# Mutating a minibinder against xanthine phosphoribosyltransferase

The surface this minibinder covers on xanthine phosphoribosyltransferase is made of a helix, a neighboring stretch of strand and the loops around them. The binder, 63 residues long, meets it with two helices and their connecting loop.

Target sequence: MPLNFSYNDIHKTVADSAQIILASDFQPDYLLAIGGGGFIPARMLRTFINRPIISVSITRYDNEKGLGEASSELTTLQWLDKQQDLTNKNILVVDEIDDERTTLDYCLNRLIQDFPHTNFASFVVHNKEKDKKGTLPEKLRHFFVGKTIPDEWVNYAWDTENIESL

Starting binder: SKEEERARLLRSFLNTMEALERLYEKAKKGEGGFSEEDIRENMKNAIENFEKRMKEVLEREDQ

The two are predicted to dock like this:
């Protein structure tokens, strides 16, 4: 049975998660949204952790035979400038859901490689309770999770084409 | 100093537990964005992070 989350559901989960993050030993200098799913959670989070939002964009790209269709492999559409000085900054990487952990694995490992003197933590609104294909890097300072949810189809309000149902 | 860093980690852990206690009271009333189970999972995560961070401090003291 699919799980349905309203904008208000997400905002409340983000608000409560922010209290935990603000109490922690990791205080963000920047919020980094993994676009697109990370955009709305990051914007809600900024209400409570009033730090600038930066972003990266990742897509699945089928690189077999140049078909251009979605695939299991991830690549970047937009990334941070590697020459930007982020030394000793705390960056909280935000996404909406940790499904198989492949997006987080790719993104976090590349960020740590590109910025070895930057501190990274991550926040997801939802963690699916399932075996994961990806792994979180050992250097990750913290992994904040809003809710752990069953491994079921998730409907977020921002994905609906039926606006009258909101 | 090493002592100051350990003290900061302990203080942040205690602050996190206090925040989780307040969120637990909300969850018991059916308020906010967390269930009681979410509180338990977040408490487990906080404990794991505290253990990891403290181990890192101890390893620096040995070097």
């Amino acid at each position: 049975m699919p799980l349905n989350f309203s904008y208000n559901d997400i905002h409340k989960t983000v608000a409560d998660s922010a209290q935990i993050i603000l109490a922690s030993d990791f205080q963000p200098d920047y919020l980094l949204a993994i676009g697109g799913g990370g955009f709305i959670p990051a914007r809600m989070l900024r209400t409570f952790i009033n730090r600038p939002i930066i972003s990266v964009s990742i897509t699945r790209y089928d690189n077999e035979k140049g078909l251009g269709e979605a695939s299991s492999e991830l690549t970047t559409l937009q990334w941070l400038d590697k020459q930007q000085d982020l030394t000793n900054k705390n960056i909280l990487v935000v996404d909406e859901i940790d499904d198989e952990r492949t997006t987080l694995d790719y993104c976090l490992n590349r960020l740590i490689q590109d910025f070895p003197h930057t501190n990274f933590a991550s926040f997801v609104v939802h963690n699916k309770e399932k075996d994961k294909k990806g792994t979180l890097p050992e250097k990750l300072r913290h992994f904040f999770v809003g809710k752990t949810i069953p491994d079921e189809w998730v409907n977020y309000a921002w994905d609906t084409e039926n606006i009258e149902s909101l | 100093s090493k002592e100051e860093e350990r003290a900061r980690l302990l203080r942040s852990f205690l602050n996190t537990m206090e925040a989780l206690e307040r969120l637990y009271e909300k969850a018991k009333k059916g308020e906010g964005g967390f269930s009681e189970e979410d509180i338990r999972e977040n408490m487990k995560n906080a404990i794991e992070n505290f253990e990891k961070r403290m181990k890192e401090v101890l390893e620096r003291e040995d070097q």

At the outset, the binder's first helix lies along target Asp16, Ile20 and Asp25, while its second follows the target from Glu138 to Lys147. All structures and binding outcomes here are computed, not measured. Each variant is made from the best design so far, called the template, and compared with it.

1. Provided A19L, L23G and R53K are present, the binder's hold is predicted to loosen sharply. In the first helix, Leu19 gains packing against target Gln19 and Ile20, but Gly23 has no side chain to replace leucine's contact with target Asp16 and Ile20. Binder Asn42 also loses its hydrogen bonds to the target backbone. These losses probably outweigh Lys53's new hydrogen bonds to target Arg141 and His142. The starting design remains the template.

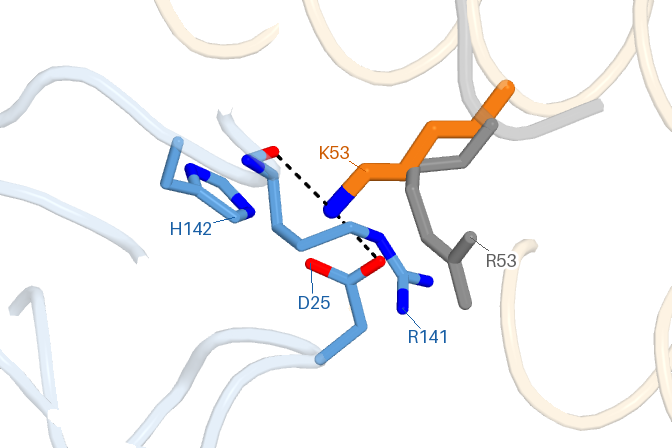
R53K beside target Asp25, Arg141 and His142, with the old side chain in gray, the new one in orange and target residues in blue. Throughout, dashed lines are the polar contacts of just the one model drawn; the text follows the consensus of the predictions, so the two can differ.

2. For the N15R, T16V and E41R variant, we'd expect stronger binding than the template's. Binder positions 15 and 16 previously only grazed the target. Now Arg15 hydrogen-bonds to the backbone of target Ala23 and Ser24, and Val16, with a methyl in place of threonine's hydroxyl, packs against both. On the second helix, Arg41 replaces an unengaged glutamate, pairing with target Glu129 and resting on Thr148. Any of the three could contribute, and all enter the template.

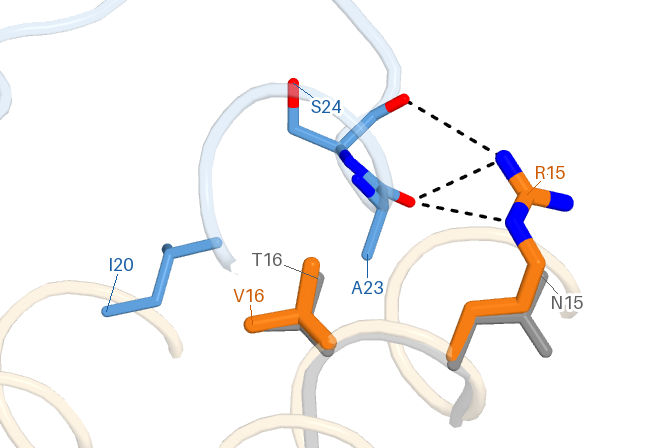
T16V and N15R with target Ile20, Ala23 and Ser24.

3. Honestly, the V16F, K26G, R41M and R53K mutant looks like a big step backward in the prediction, with no reliable placement on the target. Phenylalanine may be too large for valine's spot against target Ala23 and Ser24. Gly26 and Met41 also lack the charges that paired with target Asp16 and Glu129, so several causes are plausible. The template stays.

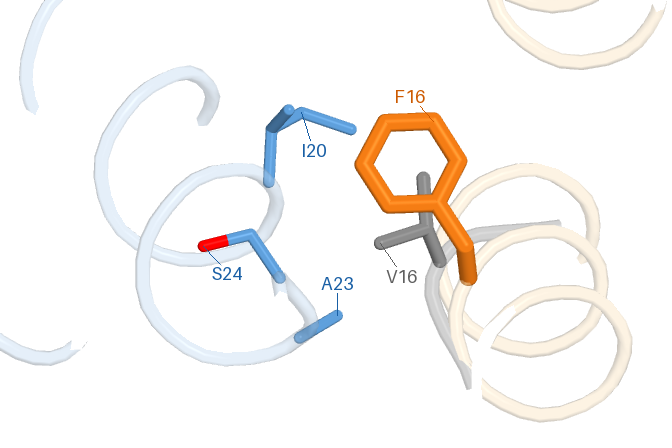
V16F with target Ile20, Ala23 and Ser24.

4. With S12A, F34M, A46Y and N49A in place, the modelled hold tightens. On the second helix, Ala46 had no steady contact, whereas the longer Tyr46 packs against target Ser24 and His142 and hydrogen-bonds to the Asp25 backbone. Binder Ala12 and Met34 keep their predecessors' contacts, while Ala49 gives up a hydrogen bond to target His142. Binder Lys52 gains a salt bridge with target Glu138. The tyrosine is an appealing explanation, though never tested alone. All four mutations are carried forward.

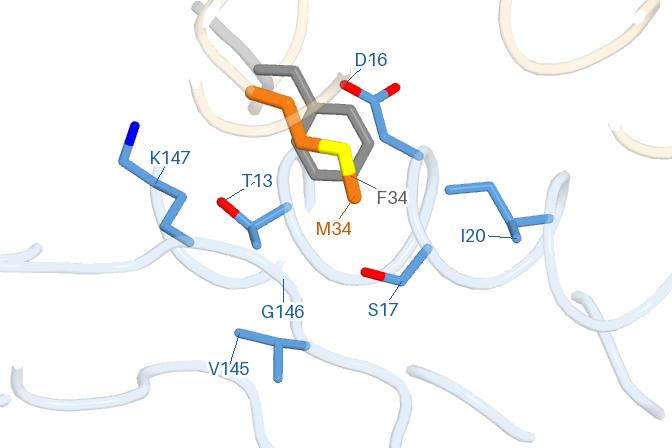
F34M among target Asp16, Ser17, Ile20 and Gly146.

5. For the R15L, M34W and K52E variant, we'd expect weaker binding. Leu15 still touches target Ala23 but cannot make arginine's side-chain hydrogen bonds. In the binder loop, Trp34 keeps most of methionine's contacts. Glu52 loses the salt bridge to target Glu138, and putting one acid near another plausibly adds to the cost. None is kept.

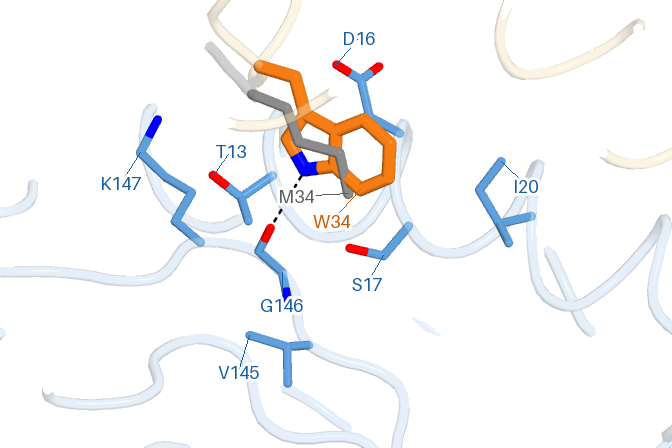
M34W among target Asp16, Ser17, Ile20 and Gly146.

6. The L9F, L23K and M34L mutant looks like a major setback, and its predicted position is uncertain. In the template, Leu9 rests on target Asp25, while Leu23 and Met34 both cover target Ile20. A charged lysine may suit that greasy side chain poorly, even with target Asp16 nearby, and branched leucine may fit differently from flexible methionine. The template is unchanged.

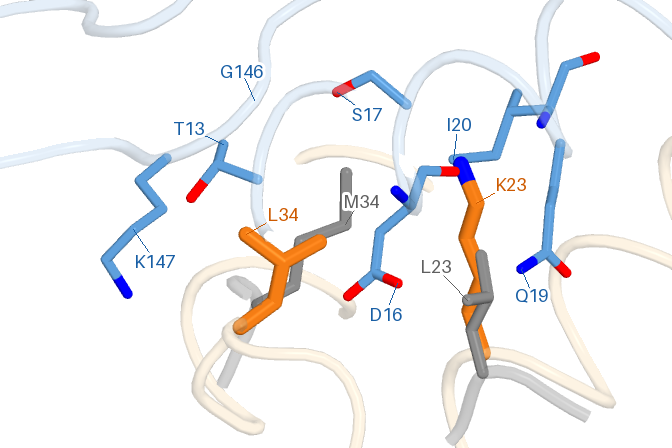
M34L and L23K laid onto the template's pose, near target Asp16, Ile20 and Gly146.

7. Provided R8Y, A49F and R53A are present, the predicted grip stays about the same. Tyr8 preserves arginine's hydrogen bond to the target Asp25 backbone. Phe49 spreads across target Arg141, His142 and Phe143, where alanine hardly reached, and Ala53 removes a positive charge near target Arg141. These changes sound helpful, so the contacts don't explain the lack of gain. The mutations are left behind.

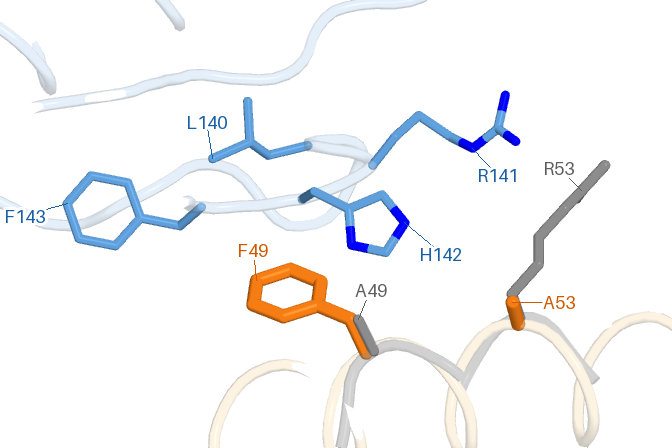
A49F and R53A with target Leu140, Arg141, His142 and Phe143.

8. For the V16T, G33A, R41E and N42K variant, we'd expect much weaker binding. Thr16 and Glu41 restore the starting residues, giving up close packing on target Ala23 and Ser24 and the salt bridge to Glu129. Lys42 still bonds to the target backbone but loses asparagine's contact with Ile20. Ala33 adds packing on target Lys12 and Thr13 while altering the binder loop's hydrogen bonds, perhaps at a price. The template stands.

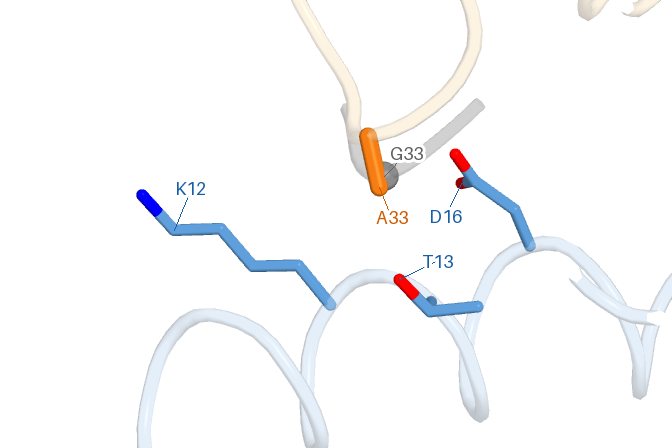
G33A beside target Lys12, Thr13 and Asp16.

9. Honestly, the R8H, R15V and R41Q mutant looks like a wash in the prediction. His8 keeps the bond to the target Asp25 backbone. Val15 retains packing on target Ala23 without arginine's hydrogen bonds, and Gln41 drops the salt bridge to target Glu129. This suggests that none of these arginines is essential, although the template keeps them.

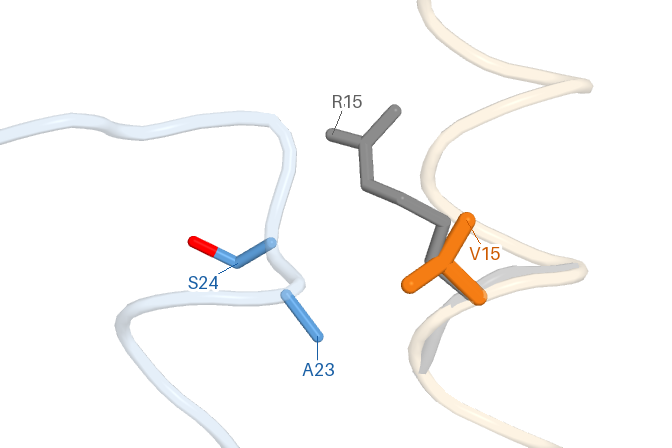
R15V beside target Ala23 and Ser24.

10. With L23E, K26Y and N42D in place, the hold is predicted to loosen greatly, and no trustworthy arrangement emerges. Glu23 and Asp42 put negative charges at positions that packed on target Ile20, while Tyr26 removes the lysine paired with target Asp16. Repulsion from that aspartate and the cost of burying charge are both reasonable suspects. All three are discarded.

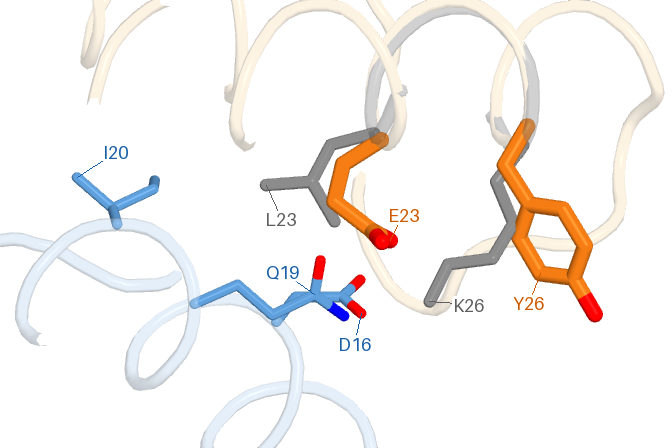
L23E and K26Y laid onto the template's pose, near target Asp16, Gln19 and Ile20.

11. For the A19V, K26R, M34F and E61P variant, we'd expect binding on par with the template's. Val19 packs on target Gln19 and Ile20, reaching further than alanine, and Arg26 conserves the salt bridge to target Asp16. Phe34 covers much the same patch as methionine, suggesting that either serves. Binder position 61 makes no lasting contact before or after. The template carries on unchanged.

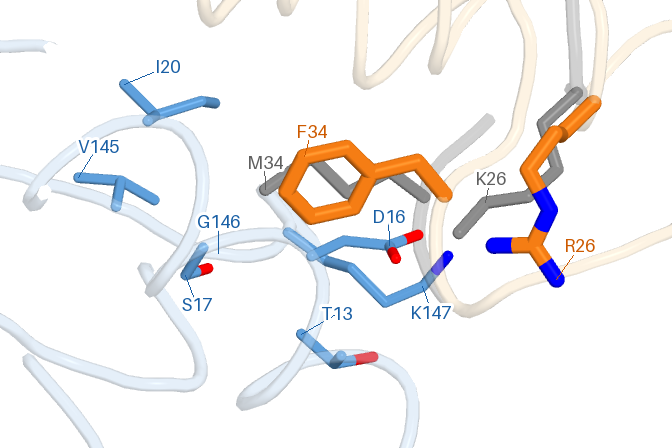
M34F and K26R with target Thr13, Asp16, Ser17, Ile20 and Gly146.

12. The V16W, D38I, R41V and Y46K mutant looks like a large predicted loss, without a dependable binding geometry. Tryptophan may crowd target Ala23 and Ser24, where valine fitted. Along the second helix, Ile38 and Val41 cannot form the earlier salt bridges to target Lys147 and Glu129, and Lys46 lacks the ring that lay against target Ser24 and His142. Nothing is carried forward.

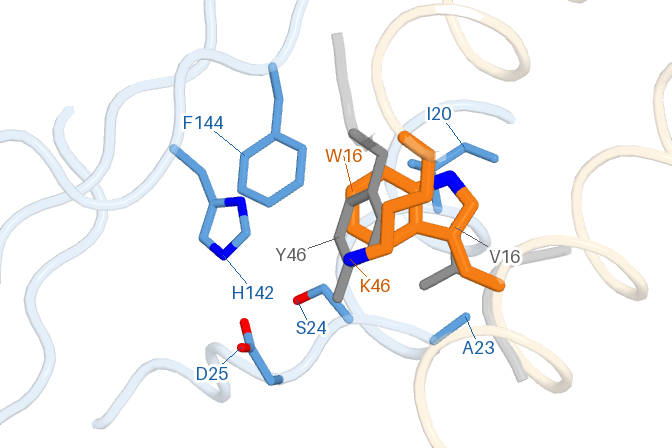
V16W and Y46K with target Ala23, Ser24, Asp25 and His142.

13. Provided L9K, V16W, G33S and M34N are present, the modelled hold loosens drastically. The binder shifts, and none of the four positions keeps a steady contact. Previously, Leu9 and Val16 covered the target from Ala23 to Asp25, while Gly33 and Met34 bonded through their backbones to target Asp16. Bulk at binder position 16 and a more polar loop may together dislodge it. The template stays.

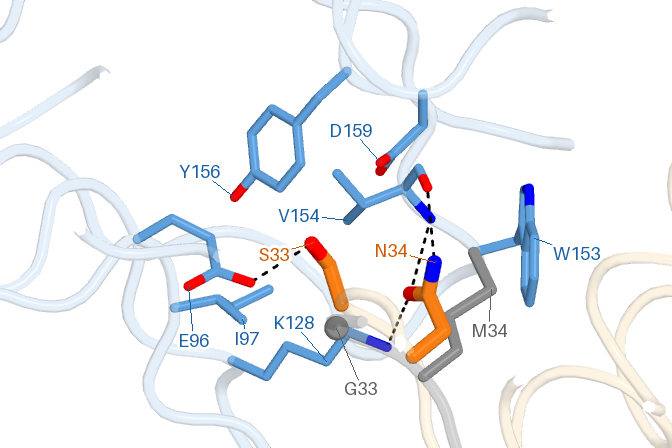
M34N and G33S with the old binder laid onto the new pose, near target Glu96, Ile97, Trp153 and Tyr156.

14. For the L9D, L20F, N42L and K52E variant, we'd expect weaker binding. Asp9 and Glu52 lose contact with target Asp25 and Glu138, respectively, as might happen when like charges repel. Phe20 maintains leucine's packing on target Ile20. Leu42 touches target Ile20 and Phe144 but cannot supply asparagine's hydrogen bond to the Val145 backbone. The variant is set aside.

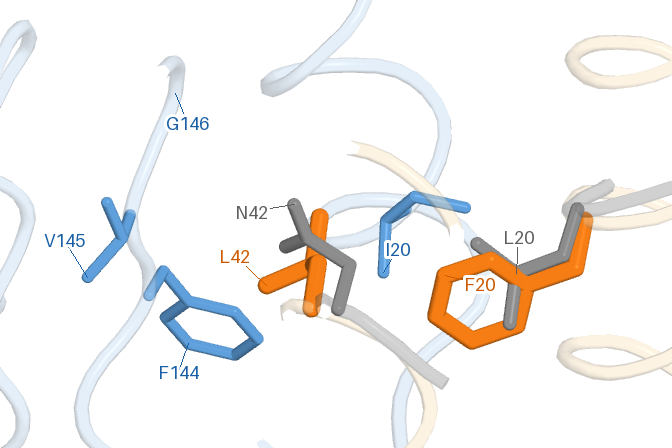
N42L and L20F with target Ile20, Phe144, Val145 and Gly146.

15. Honestly, the A19I, G32W and M34Q mutant looks like a step backward for predicted binding. Ile19 adds packing on target Gln19 and Ile20, and Trp32 on target Lys12. However, polar Gln34 loses methionine's packing on target Ser17 and Ile20, and binder Gly33 trades its bonds with target Thr13 and Asp16 for bonding to Lys147. The disturbed loop may cost more than the added packing returns. The template is retained.

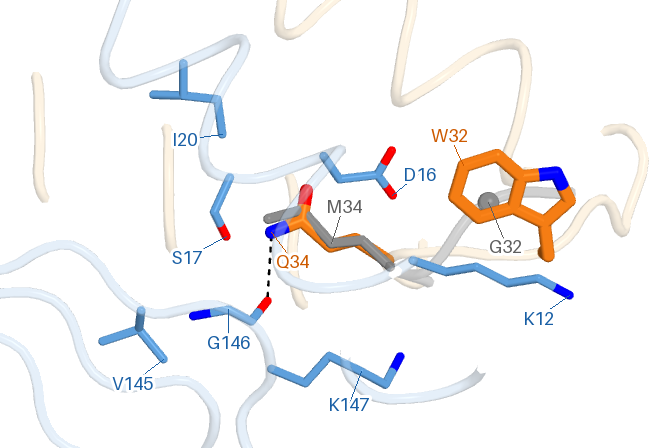
M34Q and G32W with target Lys12, Asp16, Ile20 and Gly146.

16. With V16A, L20N, L23I and N42L in place, the hold is expected to weaken severely, and the binder cannot be placed with confidence. Ala16 offers target Ala23 and Ser24 less surface than valine did. The other mutations all surround target Ile20: Asn20 turns a greasy contact polar, Ile23 moves a side-chain branch, and Leu42 removes a hydrogen-bonding amide. Their effects may well compound, and none is adopted.

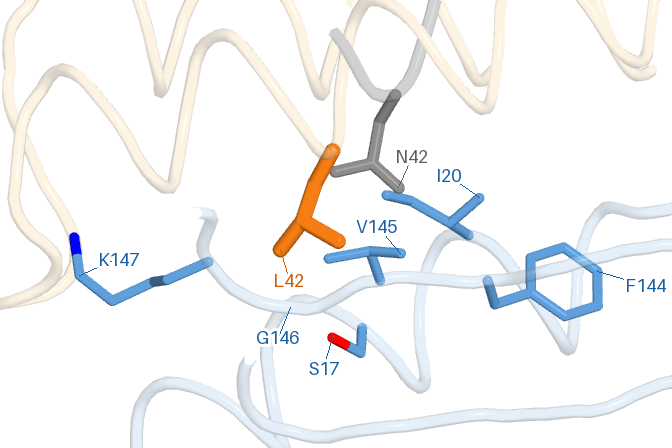
N42L laid onto the template's pose, near target Ile20, Phe144, Val145 and Gly146.

The best design overall is variant 4, which has a confidently predicted interface and is expected to bind better than the start. It carries S12A, N15R, T16V, F34M, E41R, A46Y and N49A.

Final binder: SKEEERARLLRAFLRVMEALERLYEKAKKGEGGMSEEDIRRNMKNYIEAFEKRMKEVLEREDQ

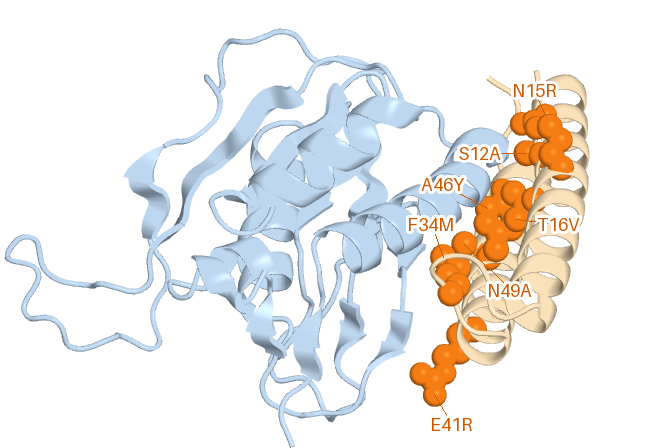
The final complex, with the target in pale blue, the binder in pale orange and side chains that differ from the start as orange spheres.

What does this target want from a binder? Because the mutations come in groups, preferences at single positions are inferences. The predictions favor nonpolar cover for target Ile20, supplied by binder Leu20, Leu23 and methionine or phenylalanine at position 34. Nearby, they favor a compact valine at binder position 16 and a tyrosine at 46 that reaches target Ser24 and His142.

Around that center, the favored designs keep specific polar partners: binder Gly33 and a positive residue at 26 for target Asp16, binder Asn42 for the target Val145 backbone, binder Asp38 for target Lys147, and binder Lys52 for target Glu138. Binder positions 8, 15, 49 and 53 appear more forgiving, and 41 accepts glutamine.

The predictions argue against large aromatics at binder position 16, replacing Leu23 or Asn42, polar side chains at 34, and acids facing the target's own acids. Extra packing at the rim does not appear to make up for disturbing the contacts around target Asp16 and Ile20.